The target is a bacterial bAvd-like domain-containing protein.

Target sequence: MNHIPIFAKTYDLLLWLTPTTLKYPREHRFALALRTQQAAFEFNELIVLARKTRDKRDLLLRADARLEQVRLYLRLAHDLKLLNLRQYEYAGRLVAEIGALLGDWMQRVGAQPRGGNDEPR

Starting binder sequence: QKTPEELAKIFAEDALAMGISLDGVFRRLDKGLAMRAGGPDEAEEIERFRRRMVRLLIEAMAEASPEAREEAARY

Backbone model:
Amino acid sequence: MNHIPIFAKTYDLLLWLTPTTLKYPREHRFALALRTQQAAFEFNELIVLARKTRDKRDLLLRADARLEQVRLYLRLAHDLKLLNLRQYEYAGRLVAEIGALLGDWMQRVGAQPRGGNDEPR
Amino acid sequence: QKTPEELAKIFAEDALAMGISLDGVFRRLDKGLAMRAGGPDEAEEIERFRRRMVRLLIEAMAEASPEAREEAARY
């Protein structure tokens, strides 16, 4: 598997997400678009902080929660026809790849949720 | 909601931390914009956003380091 750093994939997600959510219709721009942007940028802030912090467990668990929010908000955006299938599939692949890298990182530091996702390595 | 100026600062700081060149940032920006759904009226909006972000990224990276400043002078 091509090992791409979690930071680079998150950067790609943010670069795609930002202009994409800005084009949402006005009634969704200050709710769903804003909430999706906030979750994604908070995720990025948490993984950056986790890299620089010795006790990473809480930061990575919080990052995992934010990534799940991103996934759910993107699913809702697709259900509401704000994202077409191609956009949703692209975003879904990025989120899945980031999630796999995060899960590997969490396992290495002992932060894996109980009964959680056993992801291939 | 983040402004283009705030976004450019975040993206520039992250790019510098990862060692991504200005060319690398522009290629990633263009990839992300290409994955937006497009129509004729969206094309103008996308191009305005791209031009604004490129200018802001050049400025943010030039402020952040001497090496980035030298690269930015190329643009």

All structures and outcomes here are computed predictions, and none has been tested by experiment.

## Trial 1: K2T

Binder Lys2, in the opening loop, rests against target Phe41. What happens when it becomes threonine?

Prediction: Predicted affinity falls relative to the starting design, which is kept. The variant has no reliably modelled position on the target. Threonine may be too short to cover the aromatic ring as lysine's carbon chain does.

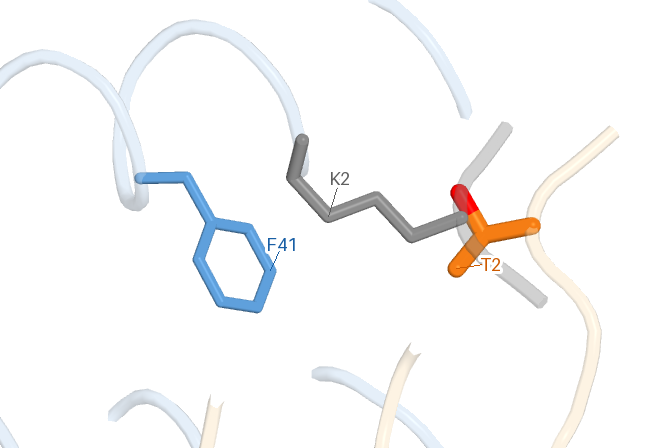
K2T beside target Phe41, with the old side chain in gray, the new one in orange and the target in blue. Each close-up shows one of several predicted models, with close polar atoms joined by dashes; the discussion ignores those that don't recur across predictions.

## Trial 2: L7S

Leu7, in the binder's first helix, also lies against target Phe41. How does serine fare in its place?

Prediction: Predicted affinity falls sharply, so the starting design stays. No dependable complex emerges, probably because a small polar side chain cannot replace leucine's hydrophobic contact.

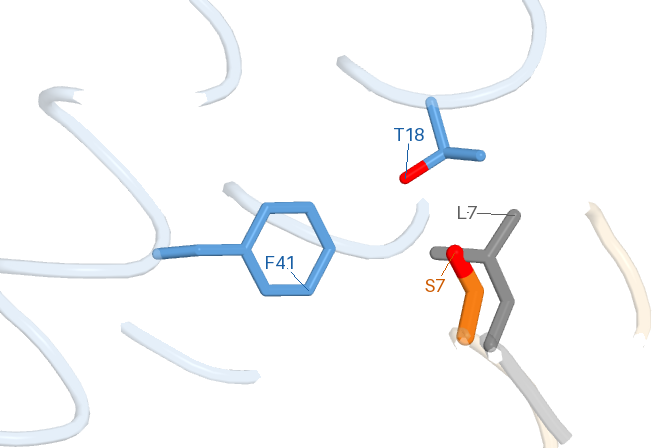
L7S with target Thr18 and Phe41.

## Trial 3: Q1M

Gln1, at the tip of the binder's opening loop, touches target Leu34. What does methionine do here?

Prediction: Predicted affinity rises, and Q1M is carried forward. Met1 keeps the contact with target Leu34 and adds Leu22, Arg29 and Phe30. A flexible, nonpolar side chain plausibly suits this largely hydrophobic patch better than an amide. Elsewhere, binder Ala34 and Ala37 gain backbone hydrogen bonds to target Arg86, and binder Glu45 replaces Glu42 in packing against target Lys23.

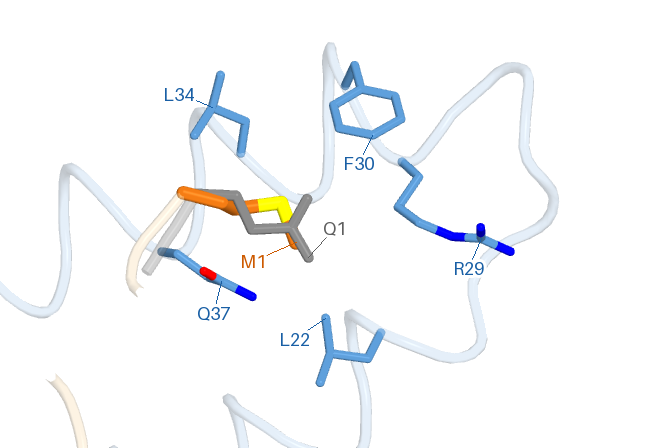
Q1M among target Leu22, Arg29, Phe30, Leu34 and Gln37.

## Trial 4: V25M

Val25, in the binder's second helix, only grazes target Tyr11. What follows from substituting the longer methionine?

Prediction: There is a large fall in predicted affinity against the Q1M design, and Val25 stays. The binder cannot be placed with confidence, so contacts offer no explanation, though the site may lack room for a longer side chain.

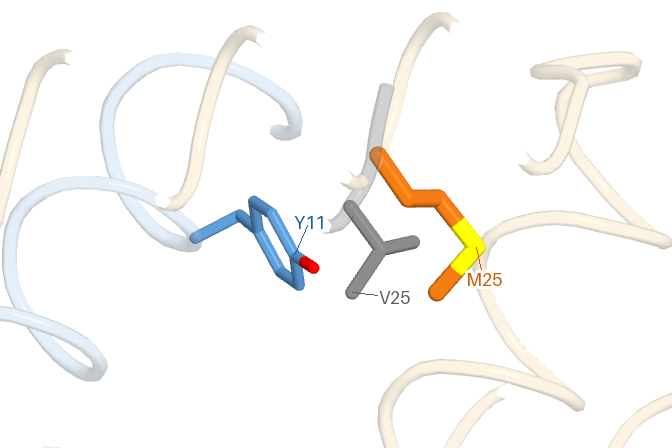
V25M next to target Tyr11.

## Trial 5: F49V

Phe49, in the binder's third helix, sits against target Pro19. How does the design respond to valine?

Prediction: Predicted affinity falls steeply, and the substitution is dropped. Val49 hardly reaches target Pro19, suggesting that the ring is needed to span the gap. Binder Lys2 also loses target Phe41, and binder Met35 loses its contact with target Arg86 and its backbone hydrogen bond to Trp16. New contacts from binder Phe11 and Val25 evidently do not compensate.

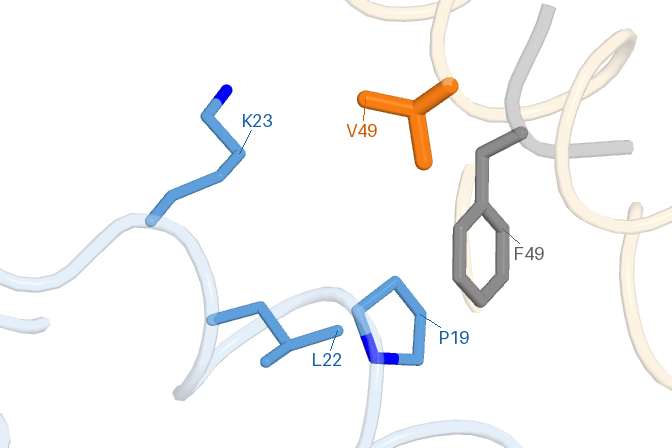
F49V with target Pro19, Leu22 and Lys23.

## Trial 6: M18D

Met18, in the binder's first helix, nestles against target Phe7 and Tyr11. What is the effect of aspartate?

Prediction: Predicted affinity falls far below that of the best design so far, which keeps Met18. The modelled arrangement is unreliable. Burying a short, charged side chain against aromatic rings would probably cost both packing and favorable interactions with water.

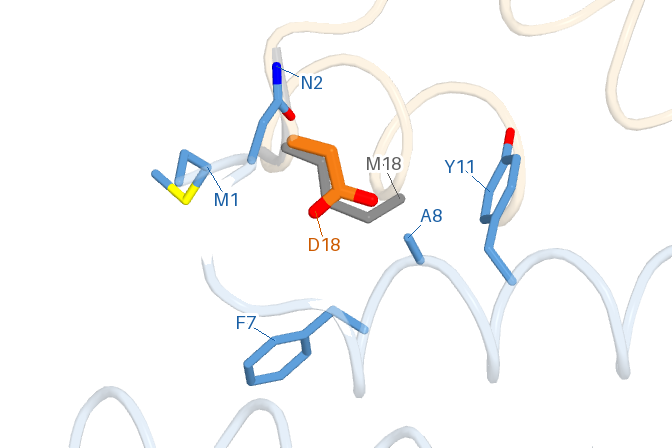
M18D, with the variant laid onto the earlier design's pose, near target Phe7, Ala8 and Tyr11.

## Trial 7: R36F

Arg36, in the binder's second helix, touches target Pro19, Thr20 and the likewise positive Lys23. It hydrogen-bonds to the Pro19 backbone and makes a backbone hydrogen bond to target Gln87. What if it becomes phenylalanine?

Prediction: The substitution lowers predicted affinity and is not kept. Phe36 still packs against target Pro19, Thr20 and Lys23, but the hydrogen bonds vanish, as does the one from binder Ala37 to target Arg86. Those losses may outweigh any relief of charge repulsion.

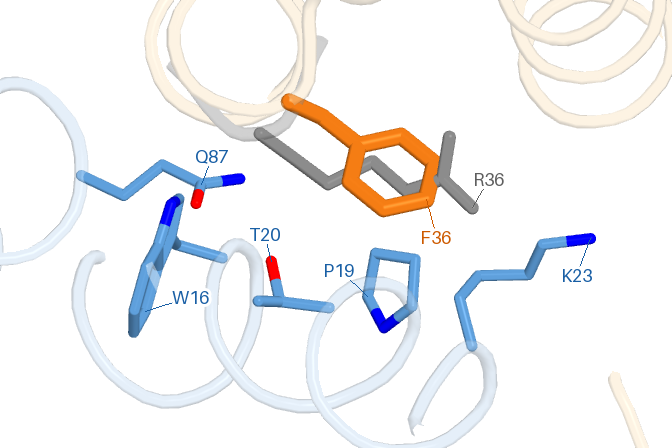
R36F with target Trp16, Pro19, Thr20, Lys23 and Gln87.

## Trial 8: L7V

In the best design so far, binder Leu7 contacts target Thr18 as well as Phe41. How does valine compare?

Prediction: Predicted affinity falls sharply, and Leu7 remains. No trustworthy placement is found. Since valine is nonpolar yet shares serine's fate, the position seems to need reach as well as hydrophobicity.

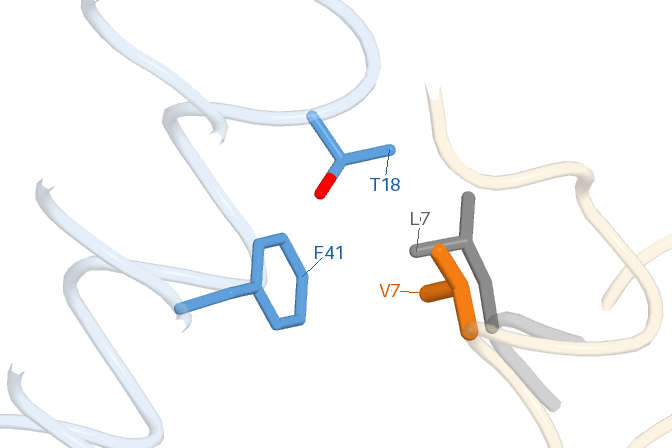
L7V beside target Thr18 and Phe41.

## Trial 9: L29I/A37K

Binder Leu29, in the second helix, brushes target Leu15, while binder Ala37, in the following loop, makes a backbone hydrogen bond to target Arg86. What comes of changing them to isoleucine and lysine, respectively?

Prediction: The pair brings a large fall in predicted affinity, and neither is kept. The complex is too uncertain to interpret. Isoleucine might disturb the helix, or lysine might repel target Arg86, but their effects cannot be separated.

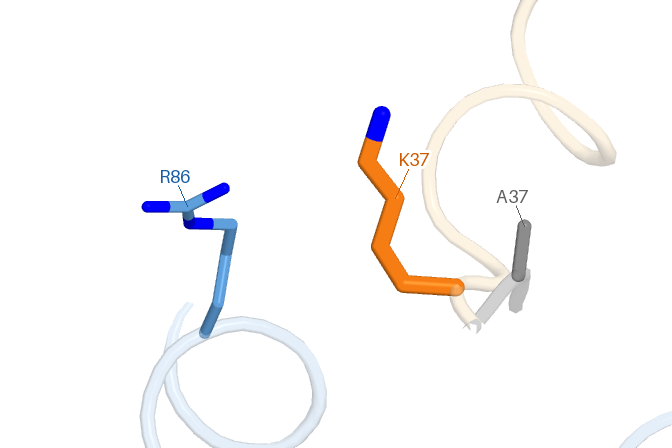
The A37K substitution near target Arg86.

## Trial 10: D14L

Asp14, in the binder's first helix, lies against target Tyr11 and hydrogen-bonds to target Asn44. What does leucine change?

Prediction: Predicted affinity falls a long way, so Asp14 stays. Leu14 touches both target residues, but its side chain cannot form a hydrogen bond. Leaving the Asn44 amide without its polar partner is the likely cost.

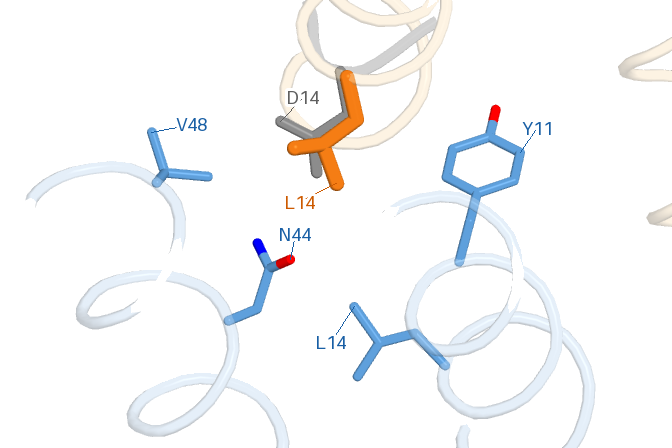
D14L with target Tyr11, Leu14, Asn44 and Val48.

## Trial 11: F49Y

Binder Phe49 rests on target Pro19. What happens when tyrosine adds a hydroxyl to the ring?

Prediction: Predicted affinity rises strongly, making Q1M/F49Y the best design so far. Tyr49 stays on target Pro19 and gains a hydrogen bond to Thr18. Binder Met1 also reaches target Gln37, while binder Met35 slips off target Arg86. Tyrosine probably helps by keeping the reach that valine lacks while adding a polar anchor.

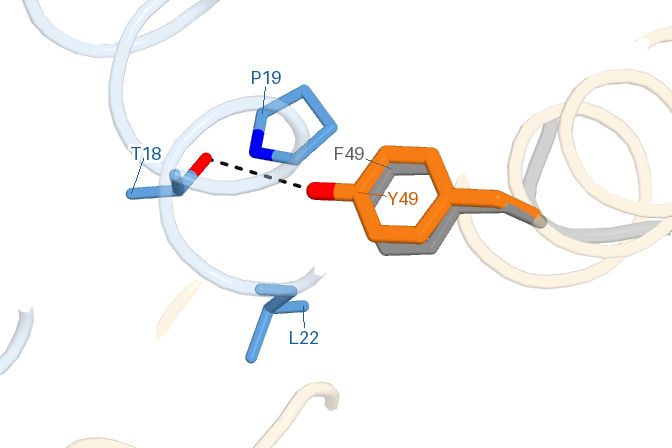
F49Y with target Thr18, Pro19 and Leu22.

## Trial 12: V25L

Binder Val25 makes only glancing contact with target Tyr11. How does leucine, one carbon larger, fare?

Prediction: Predicted affinity falls heavily, and valine is retained. Leu25 does pack against target Tyr11, so the contacts do not explain the loss. Together with V25M, this suggests that extra bulk here upsets the fit of the binder's helices.

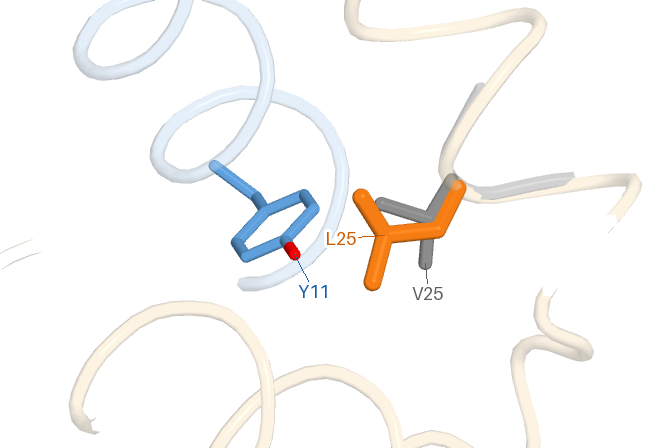
V25L beside target Tyr11.

## Trial 13: A34E/R36A

In the binder's second helix, Ala34 scarcely meets target Arg86. Binder Arg36 touches target Pro19, Thr20 and the like-charged Lys23, with hydrogen bonds to Pro19 and Gln87. What do glutamate at 34 and alanine at 36 do together?

Prediction: Predicted affinity rises, and both substitutions join Q1M/F49Y. Glu34 forms a salt bridge and a backbone hydrogen bond with target Arg86, while Ala36 makes backbone hydrogen bonds to target Lys23 and Gln87. Binder Gly38 gains one to target Asn84, and binder Met35 and Glu42 pack against target Arg86 and Lys23, respectively. A better charge match to this positive surface is a plausible reason, though neither substitution can be credited alone.

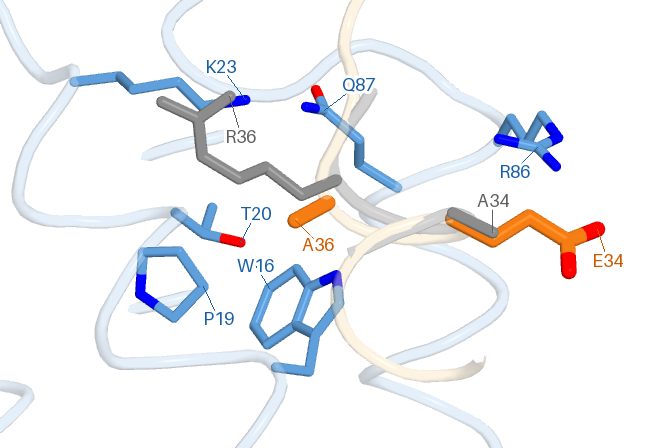
A34E/R36A with target Trp16, Pro19, Thr20, Lys23, Arg86 and Gln87.

## Trial 14: K2L

Binder Lys2 still leans on target Phe41. What is the result of exchanging it for uncharged leucine?

Prediction: Predicted affinity is essentially unchanged, and Lys2 stays. Leu2 makes the same contact. Given the fall with threonine, enough nonpolar length seems to matter more here than charge.

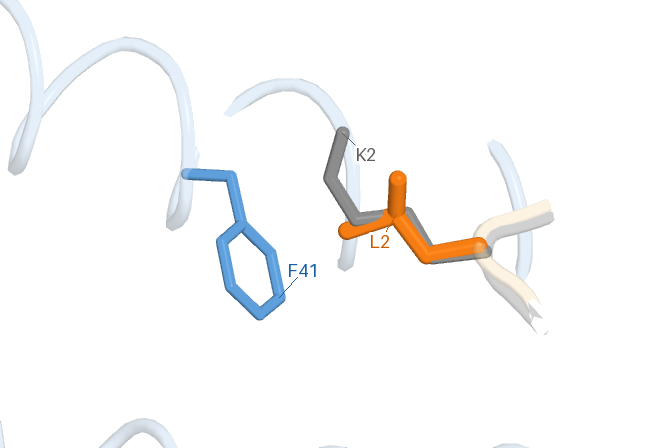
K2L next to target Phe41.

## Trial 15: A36L

Binder Ala36 now makes backbone hydrogen bonds to target Lys23 and Gln87. What if leucine takes its place?

Prediction: Predicted affinity falls, so Ala36 is kept. Leu36 packs against target Pro19 and Thr20 but gives up those bonds. Despite some new contacts from binder Val25 and Met35, the salt bridge to target Arg86 and the backbone hydrogen bonds to target Trp16 and Asn84 also go. As with phenylalanine, hydrophobic bulk appears to displace a polar network.

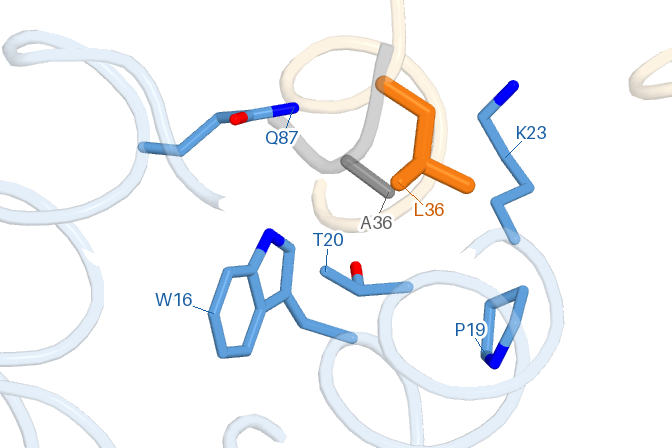
A36L among target Trp16, Pro19, Thr20, Lys23 and Gln87.

## Trial 16: I46E

Ile46, in the binder's third helix, lightly touches target Lys23. What does a negatively charged glutamate do there?

Prediction: Predicted affinity holds about level, and the substitution is not adopted. Glu46 forms a salt bridge with target Lys23, while binder Gly38 loses its bond to target Asn84. The changes may cancel, or the bridge may add little because binder Glu42 already pairs with that lysine.

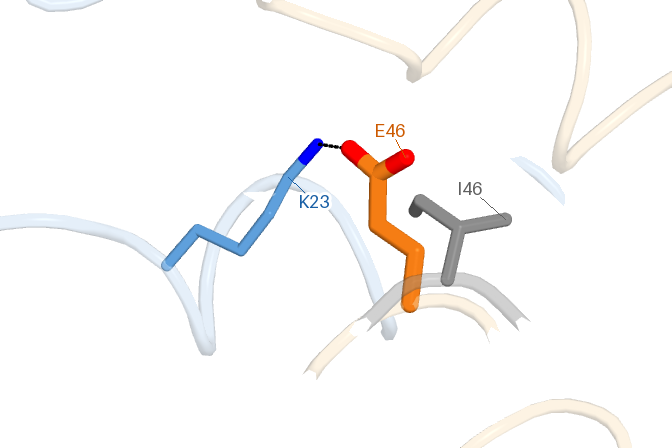
I46E beside target Lys23.

## Trial 17: L7F

Binder Leu7 sits against target Thr18 and Phe41. How does the larger, aromatic phenylalanine compare?

Prediction: Little changes in predicted affinity, so Leu7 stays. Phe7 keeps both contacts, and binder Phe11 gains one with target Phe41. However, binder Met1 loses target Leu22, and binder Tyr49 loses its hydrogen bond to target Thr18. The ring seems to supply the bulk that serine and valine lack, with gains and losses nearby roughly balancing.

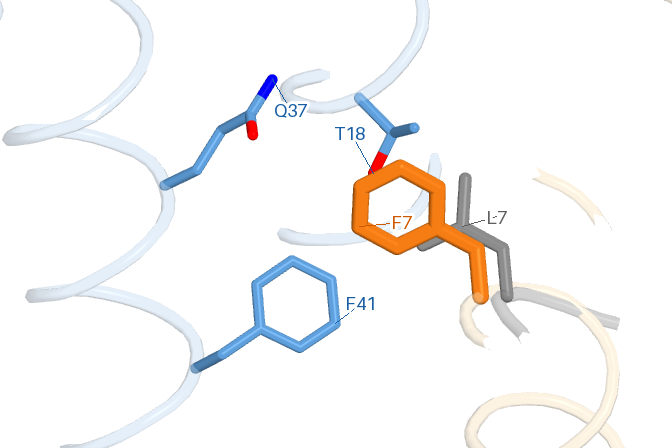
L7F with target Thr18, Gln37 and Phe41.

## Trial 18: M35N

Met35, in the binder's second helix, lies against target Arg86 and Tyr90 and makes a backbone hydrogen bond to target Trp16. What happens with asparagine?

Prediction: Predicted affinity stays about the same, and Met35 is retained. Asn35 keeps the links to target Trp16 and Tyr90 and hydrogen-bonds to Arg86, which loses its salt bridge with binder Glu34. Binder Ile46 also settles against target Lys23. One polar interaction may simply be replacing another.

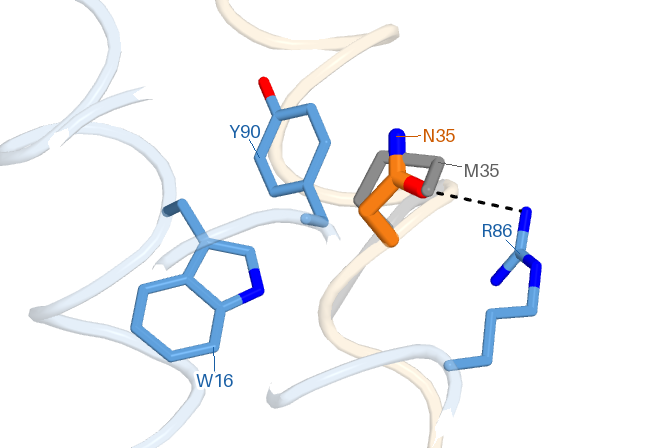
M35N with target Trp16, Arg86 and Tyr90.

## Trial 19: A36D

Binder Ala36 has backbone hydrogen bonds to target Gln87 and the positively charged Lys23. What is the effect of aspartate here?

Prediction: Predicted affinity falls sharply, and Ala36 stays. Asp36 finds no lasting contact with the target, and the hydrogen bonds from binder Met35, Gly38 and Tyr49 to target Trp16, Asn84 and Thr18 disappear. A carboxylate probably fits poorly where the backbone approaches the target so closely, even with positive charge nearby.

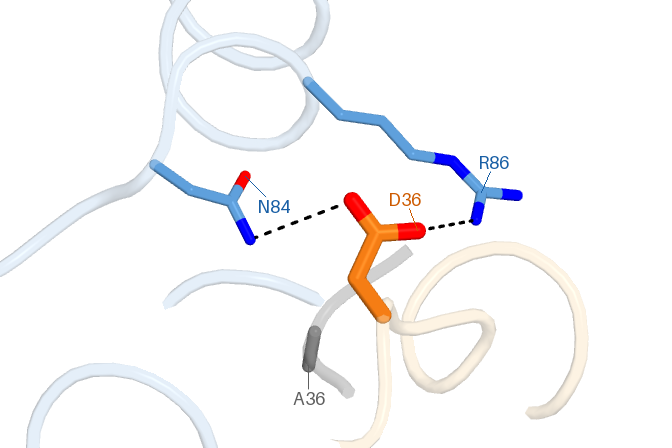
A36D, with the old binder laid onto the new pose, near target Asn84 and Arg86.

## The best design overall

The best design comes from trial 13 and carries Q1M/A34E/R36A/F49Y. Its predicted affinity is far above that of the starting design, and its interface is modelled with confidence.

Final binder sequence: MKTPEELAKIFAEDALAMGISLDGVFRRLDKGLEMAAGGPDEAEEIERYRRRMVRLLIEAMAEASPEAREEAARY

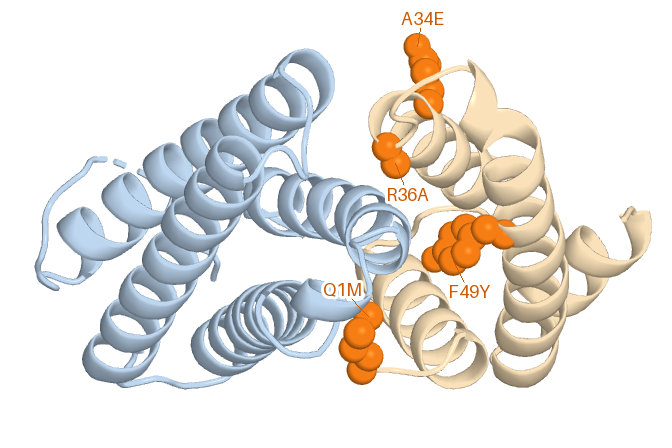
The whole final complex, with the target in pale blue, the binder in pale orange and the side chains that differ from the start as orange spheres.

## What this target wants from a binder

Along the binder's opening loop and first helix, the predictions favor side chains with nonpolar reach: Met1 on the patch around target Leu22 and Leu34, lysine or leucine at position 2 and leucine or phenylalanine at 7 against target Phe41, and Met18 against target Phe7 and Tyr11. Position 14 does better with aspartate, a hydrogen-bond partner for target Asn44, than with leucine. Binder Ile10, Phe11, Arg28 and Leu33 also line the interface but are untested.

Further along, the predictions favor binder Tyr49, which reaches both target Pro19 and Thr18, and the combination of acidic Glu34 with small Ala36, facing target Arg86 and Lys23. Binder position 35 accepts methionine or asparagine, and an extra salt bridge from position 46 brings no clear gain.

The predictions disfavor short side chains at binder positions 2, 7 and 49, enlarging Val25, aspartate at 18 or 36, and bulky hydrophobic residues at 36, where keeping the surrounding backbone hydrogen bonds appears to matter more than adding packing.